User: What is the target, and where does the binder sit on it?

Model: It is an HPF/RaiA family ribosome-associated protein from Hydrogenophilus, possibly just one domain of it. The site spans a set of strands, an adjoining loop and one side of a helix, mixing nonpolar side chains with charged, mostly positive ones. All structures and outcomes here are computed predictions, untested by experiment.

User: The target sequence is: MEQPKEKKGWFGLRRTKSALKRLPIEVVCSESNAPLQPEVEGRFRRLIAQVKGRVAWTRIKLLDVRDETGVLMKRCVVQMRLRHSPQVVFAVTAHSAREALAEASARLERVLARRLQQSVPVGV

The starting binder, a 65-residue minibinder, is: MIVAVRFPTRKEARFAARQLRRLGLPARAVGYNVEVPRESRKEARDLASAIRQDPELQRLVAASQ

The two are predicted to dock like this:
């Protein structure tokens, strides 16, 4: 299914789906975070590979937000649909994009480990 | 249970609690507030804010029964 459907936006975010041919991942970075897009893709692609095709699709967003005092923060939103488990959705907000990414990837890894343990026979 | 986030209307609080429950958080609406267990407060706040700011995410959560 390599037919992009001509949904290519002339205006926007390059939907980085070209990097998703092998893995079902979509990365959306706000303009201020665009230089981090390769790091986001690499980090989460590595995690998805560990679950060996149990992921139906994944979306990672890296956004700018402001906290209640107006301080600019970074938020990483992780959304992942698994084939035999409830979907995983969470958000991490931190002072820097790298902190948000690091915490988000660590949390996703822990969640996936728990989900795989629940669906894997005991005795490994 | 403690307050994670307060909404301008009870309707919004109920809607947000429902969405968080669909995502596996043990959330409930109490008046204008969404309440969760203490250990889930930060996650609930971050996620509720993300959903509020992102209509596409909101639709995906609603569709992912």
């Amino acid at each position: 299914m390599e037919q992009p459907k001509e949904k290519k936006g002339w205006f926007g975010l390059r939907r980085t789906k070209s990097a998703l041919k092998r893995l079902p991942i979509e990365v959306v970075c706000s303009e201020s975070n665009a230089p981090l897009q390769p790091e986001v893709e690499g980090r989460f692609r590595r995690l998805i590979a560990q679950v060996k095709g149990r992921v139906a699709w994944t979306r990672i967003k890296l956004l700018d937000v402001r906290d209640e005092t107006g301080v600019l923060m970074k938020r990483c939103v992780v959304q992942m649909r698994l084939r035999h488990s409830p979907q995983v959705v969470f958000a991490v907000t931190a002072h820097s994009a790298r902190e948000a990414l690091a915490e988000a990837s660590a949390r996703l890894e822990r969640v996936l480990a728990r989900r795989l343990q629940q669906s894997v026979p005991v005795g490994v | 249970m403690i307050v994670a986030v307060r909404f301008p209307t009870r309707k919004e609080a109920r809607f947000a609690a429902r969405q968080l429950r669909r995502l596996g958080l043990p959330a409930r609406a109490v008046g204008y507030n969404v309440e969760v267990p203490r250990e889930s407060r930060k996650e609930a706040r971050d996620l509720a804010s993300a959903i509020r700011q992102d209509p596409e995410l909101q639709r995906l959560v609603a569709a992912s029964q």

Each candidate is compared with the best design so far, the incumbent. Is K42R predicted to give a stronger binder, a weaker binder or no change?

Model: A weaker binder is predicted. Lys42, in the binder's second helix, only grazes the target's Thr93 and Glu103. Arginine keeps the charge, yet the candidate has no reliable pose. Its bulkier tip may fit poorly, though such faint contacts cannot establish that.

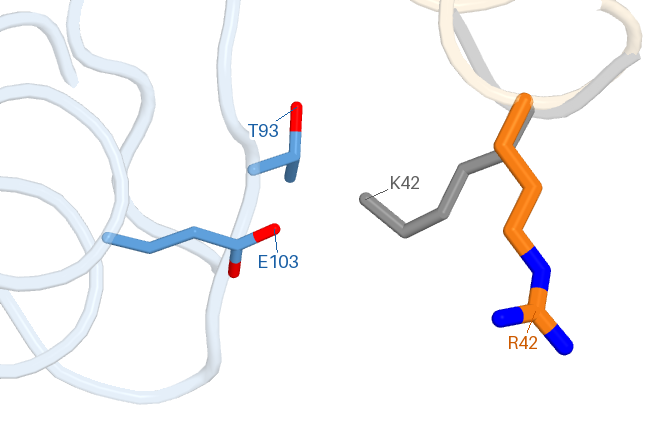
K42R laid onto the earlier pose near target Thr93 and Glu103, with the old side chain gray, the new one orange and target residues blue. In every panel, a dashed line is a polar contact in that particular model; the text goes by what most predictions agree on, which may be fewer bonds.

User: Does R41Q improve the predicted fit with the target?

Model: Yes, predicted binding improves greatly, and this becomes the incumbent. Neither arginine nor glutamine at this second-helix position touches the target consistently, so contacts do not explain the gain. Shedding a positive charge may help against an arginine-rich site.

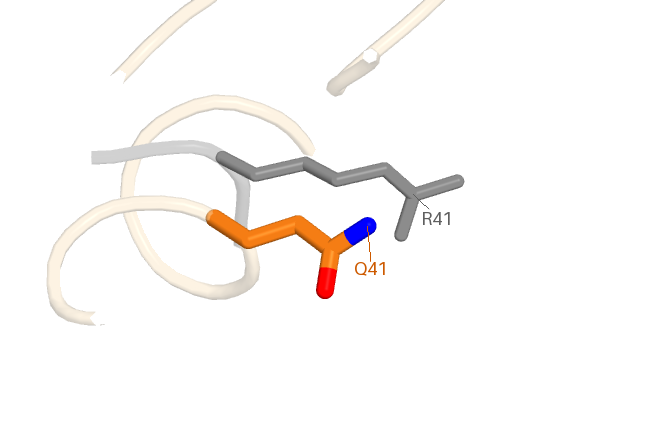
R41Q, with no target residue close enough to draw.

User: True or false: with A48K, the binder is expected to bind less well than the incumbent.

Model: False; it is expected to bind far better, and Lys48 is carried forward. Position 48, also in the second helix, has no lasting target contact before or after, but the pose shifts. The binder's Gln19 now rests against target Val89 and hydrogen-bonds to its backbone, and binder Arg22 meets target Pro86. Binder Leu23 and Leu47 lose their packing against target Val89 and Phe90, respectively. The benefit seems indirect, and it comes despite an added positive charge.

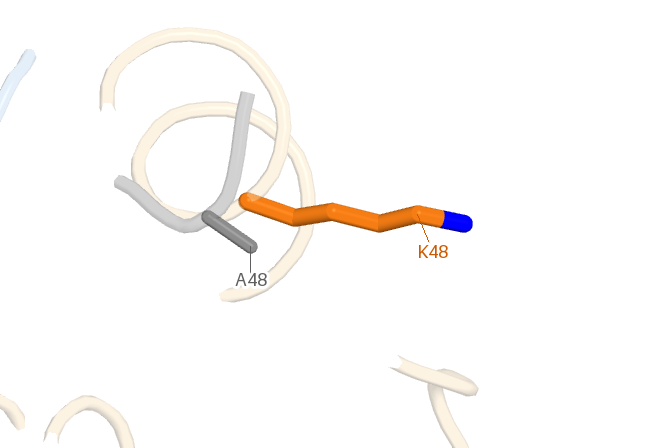
A48K, with no target residue within drawing range.

User: How does predicted binding shift, if at all, with R38E/S49G/A50G?

Model: It shifts upward, and all three replacements join the incumbent. Binder loop position 38 stays clear of the target. In the second helix, Ser49 hydrogen-bonds to target Arg75, and Gly49 does so through its backbone. Ala50 leans on that arginine, whereas Gly50 only brushes it and the target's Val77 and Ala91.

Binder Gln53 gains contact with target Leu63 and the Asp64 backbone, and binder Asp54 takes over from Glu56 in pairing with target Arg59. Binder Gln19 and Arg22 lose hydrogen bonds to the target's backbone. Smaller side chains may let the helix settle differently, but no single replacement can take the credit.

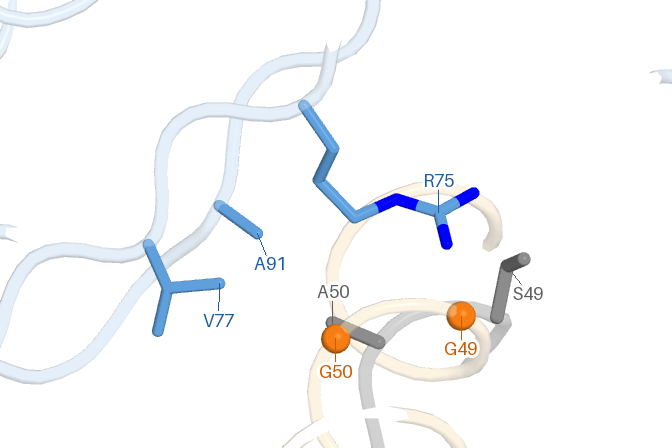
S49G and A50G beside target Arg75, Val77 and Ala91.

User: Where does the prediction put Q19M/E43K/L60A: stronger, weaker or unchanged?

Model: Much weaker, with no dependable pose. In the incumbent, first-helix Gln19 lies against target Val89, second-helix Glu43 forms a salt bridge with target Arg107, and third-helix Leu60 rests on target Gln79. Lys43 would turn attraction into repulsion and Ala60 would remove packing bulk, but their effects cannot be separated from each other or from that of Met19.

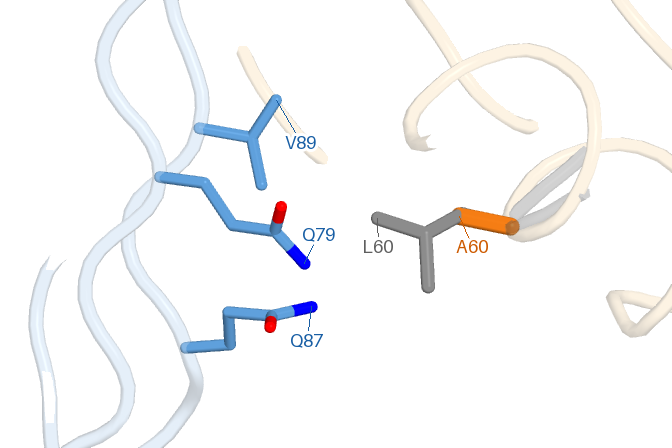
L60A laid onto the earlier pose near target Gln79, Gln87 and Val89.

User: Does Q19K/L25F/E43Y improve complementarity in the model?

Model: No, predicted binding worsens sharply. The binder's Lys19 keeps the contact with target Val89, while Phe25, in a loop, loses leucine's faint touch on target Arg107. Tyr43 still lies against Arg107 but lacks the charge for a salt bridge, and the bridge from binder Asp54 to target Arg59 also disappears. Losing Glu43 is a plausible cause, shared with the previous candidate, though neither isolates it.

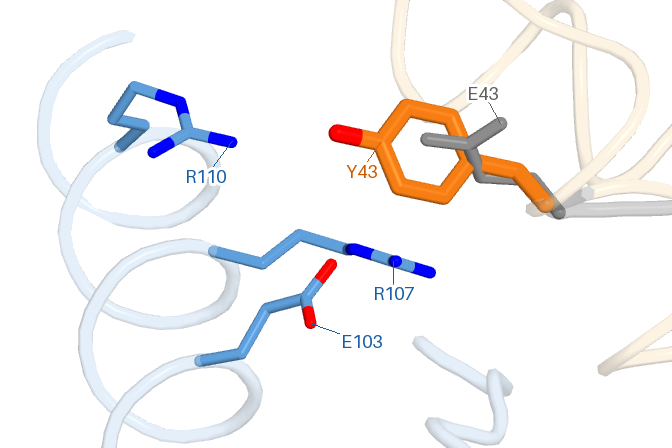
E43Y among target Glu103, Arg107 and Arg110.

User: True or false: D54P/P55V/L60K is predicted to bind less well than the incumbent.

Model: True, far less well, and no pose is trustworthy. Asp54, in the loop before the binder's third helix, pairs with target Arg59 and Lys61, which proline cannot do. Pro55 starts that helix and skims target Lys61, so moving the proline may also distort the turn. Lys60 puts a charge where leucine meets target Gln79. Any of these could contribute.

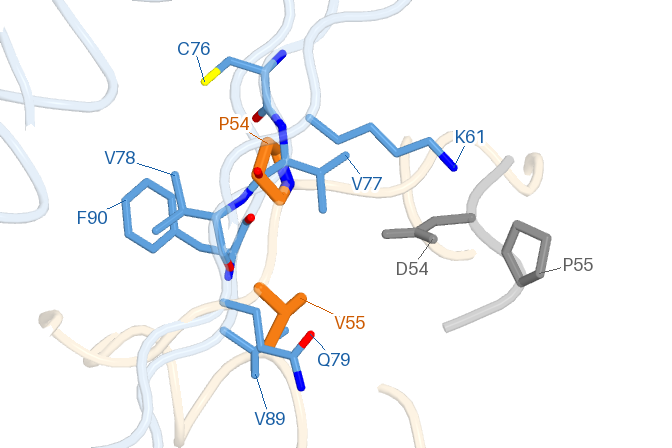
D54P and P55V laid onto the earlier pose, with target residues including Lys61, Val77 and Gln79.

User: Which way, if any, does L47Q move the computed binding?

Model: Steeply downward, leaving no convincing pose. Leu47, in the binder's second helix, sits lightly over target Val89, Phe90 and Ala91. A polar amide probably suits this nonpolar patch poorly, and the leucine may also support the binder's own fold.

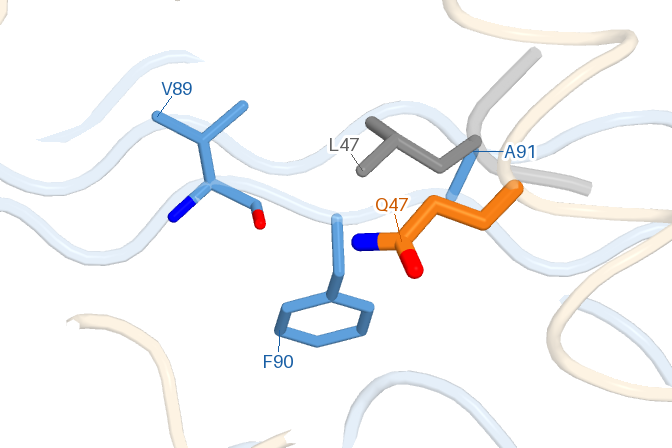
L47Q laid onto the earlier pose over target Val89, Phe90 and Ala91.

User: Sort E35L/K48A/G50A by its prediction: stronger binder, weaker binder or no change.

Model: Essentially no predicted change, so the incumbent stays. Binder positions 35, in a strand, and 48 make no stable target contact either way. Ala50, like glycine, just brushes target Arg75, Val77 and Ala91. Elsewhere, binder Glu56 replaces Asp54 as the partner of target Arg59, and binder Leu57 leaves target Val77. Despite belonging to earlier gains, Lys48 and Gly50 appear dispensable in this combination.

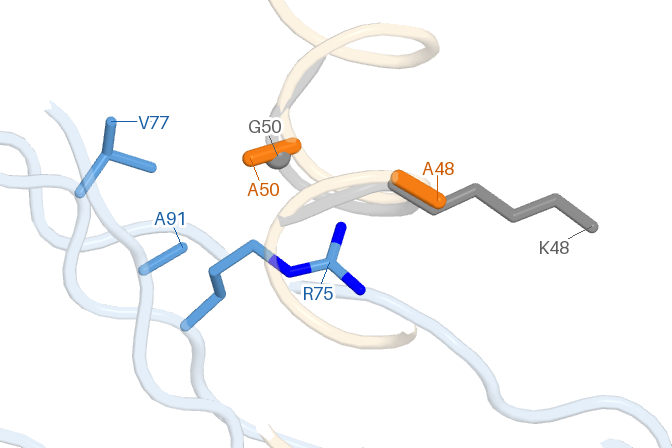
G50A and K48A, shown with target Arg75, Val77 and Ala91.

User: Is the modelled interface any better with Q53H?

Model: No, predicted binding is about the same. Gln53, in the binder's second helix, nestles against target Leu63 and Val65 and hydrogen-bonds to Arg75 and the Asp64 backbone. Histidine makes only glancing contacts in that area, so glutamine's bonds seem less necessary than they look. The incumbent keeps Gln53.

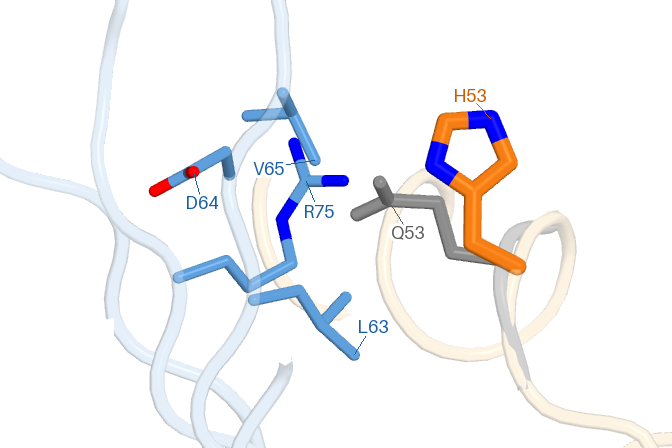
Q53H beside target Leu63, Asp64, Val65 and Arg75.

User: True or false: L60K alone is expected to weaken binding.

Model: True, and by a wide margin. The binder's Leu60 rests on target Gln79, whereas lysine lies against target Gln87 and comes close to the positive Arg81. Repulsion is a likely cause. Binder Lys42 also loses the salt bridge it makes with target Glu103 in the incumbent, and binder Leu57 leaves target Val77. This replacement could by itself account for the drop with D54P/P55V/L60K.

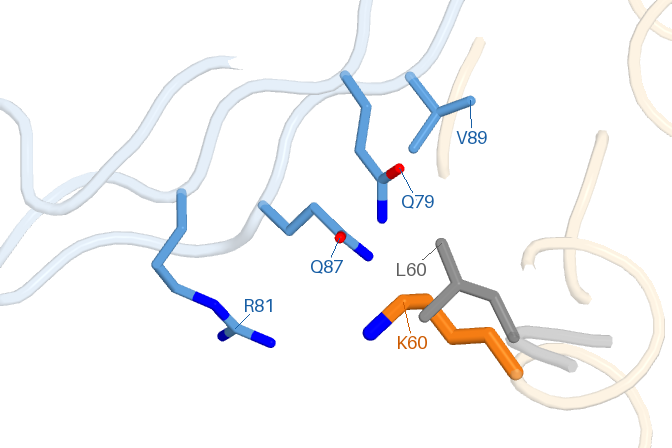
L60K near target Gln79, Arg81, Gln87 and Val89.

User: How does predicted binding respond to L47I?

Model: It hardly shifts, and Leu47 stays. Isoleucine makes the same light contacts with target Val89, Phe90 and Ala91, and binder Arg22 gains a hydrogen bond to the target's Gln87 backbone. Keeping leucine's size and nonpolar character appears sufficient.

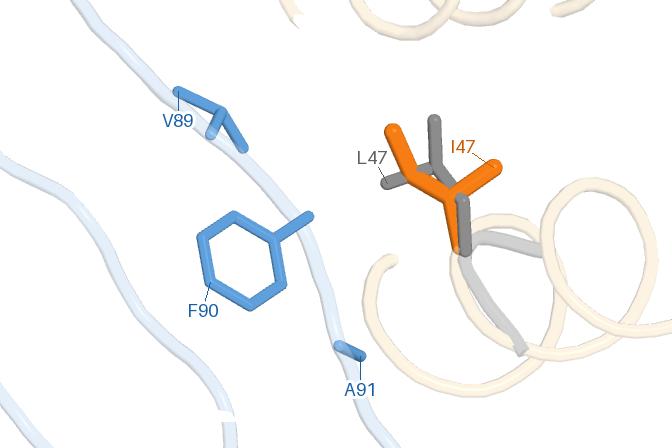
L47I over target Val89, Phe90 and Ala91.

User: Is R22Q a stronger binder, a weaker one or neither in the prediction?

Model: Neither; predicted binding is about level, and it is not adopted. Arg22, in the binder's first helix, lies against target Pro86 and hydrogen-bonds through its own backbone to target Arg115. Glutamine keeps both contacts and adds a hydrogen bond to Arg115. The retained contacts need no charge, which may explain the tolerance.

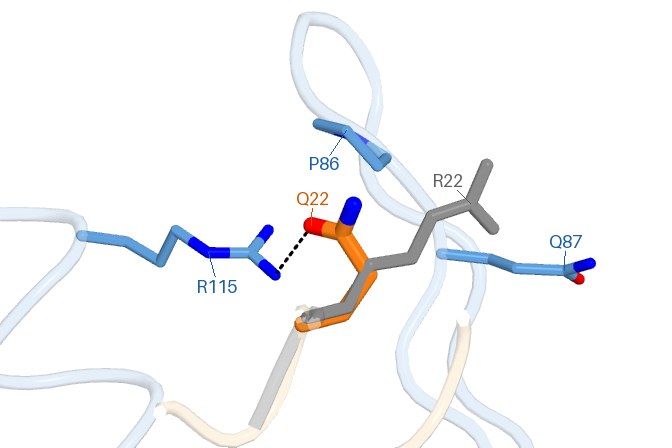
R22Q beside target Pro86, Gln87 and Arg115.

User: Does K42H improve the computed fit?

Model: No, predicted binding is roughly unchanged, so the incumbent stands. Its Lys42 hydrogen-bonds to the target's Thr93 backbone and pairs with Glu103. Histidine gives up both, while binder Arg22 gains a bond to the target's Gln87 backbone. Lysine's contacts thus look optional, and arginine's poorer showing in the starting design probably reflects something other than their loss.

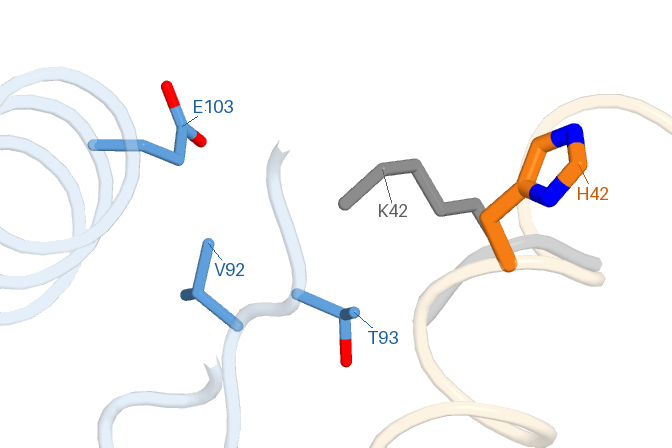
K42H near target Val92, Thr93 and Glu103.

User: True or false: with L60Q, predicted binding falls below the incumbent's.

Model: False; it is predicted to bind about as well, and Leu60 is kept. Glutamine trades packing on target Gln79 for a hydrogen bond to target Gln87. Binder Leu57 leaves target Val77 here too, so that loss alone is unlikely to explain the L60K result. The position seems to accept polarity but not positive charge.

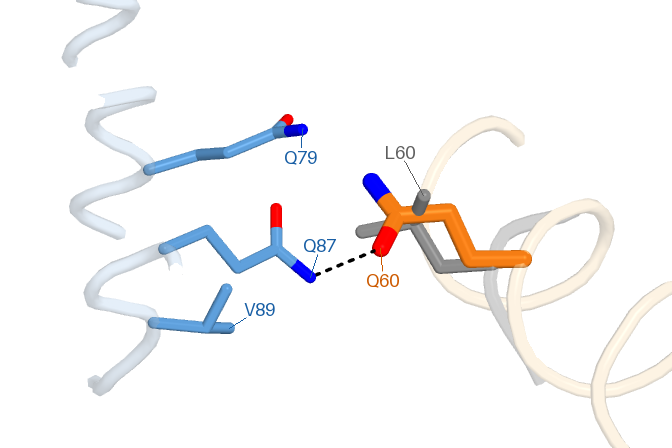
L60Q with target Gln79, Gln87 and Val89.

User: What happens to predicted binding with L47Y?

Model: It shifts far downward. Tyrosine presses on target Val89 and Phe90, where leucine only skims them, and hydrogen-bonds to the Val89 backbone. However, binder Asp46 loses its packing on target Ala91, binder Gln53 its bond to the target's Asp64 backbone, and binder Asp54 its bridge to target Arg59, which Glu56 picks up. The large ring may nudge the second helix out of place, outweighing the local gains.

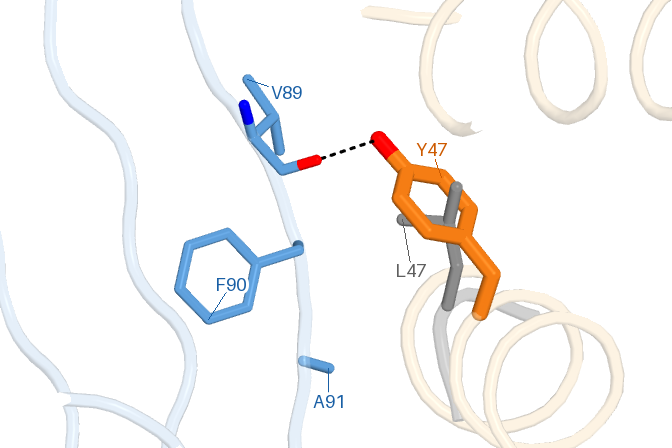
L47Y against target Val89, Phe90 and Ala91.

User: Which design is best overall?

Model: The incumbent with R38E/R41Q/A48K/S49G/A50G, which is predicted to bind far better than the start and has a confidently modelled interface. Its sequence is: MIVAVRFPTRKEARFAARQLRRLGLPARAVGYNVEVPEESQKEARDLKGGIRQDPELQRLVAASQ

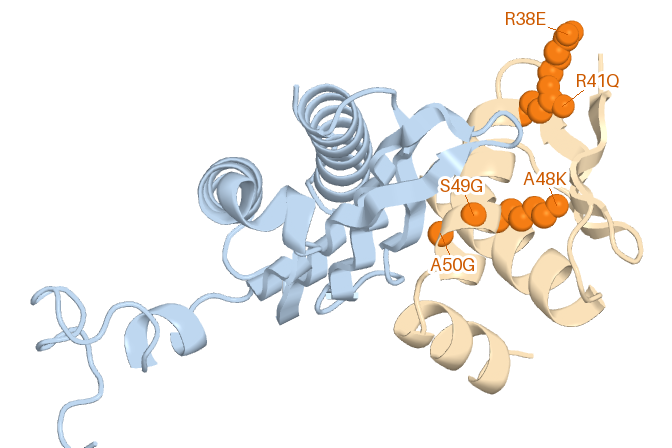
The whole final complex, with the target pale blue, the binder pale orange and side chains that differ from the start as orange spheres.

User: What does this target want from a binder?

Model: The predictions favor acidic side chains facing its positive ones: binder Glu43 at target Arg107, and binder Asp54 at target Arg59 and Lys61, although neither is replaced on its own. Binder Asp46, never varied, holds the target strand from Ala91 to Thr93. Binder Gln19, Leu23 and Leu57 cover the nonpolar patch formed by target Val77, Val89 and Phe90.

At binder position 47, the predictions favor a medium-sized nonpolar residue, leucine or isoleucine, and disfavor glutamine and tyrosine. At 60 they favor uncharged leucine or glutamine over lysine, which approaches target Arg81. Small residues at 49 and 50 suit the surface by target Arg75, and glutamine beats arginine at 41 without touching the target. Positions 22, 42 and 53 allow some variation, though arginine at 42 is disfavored in the starting design. Throughout, extra contacts alone do not ensure better predicted binding.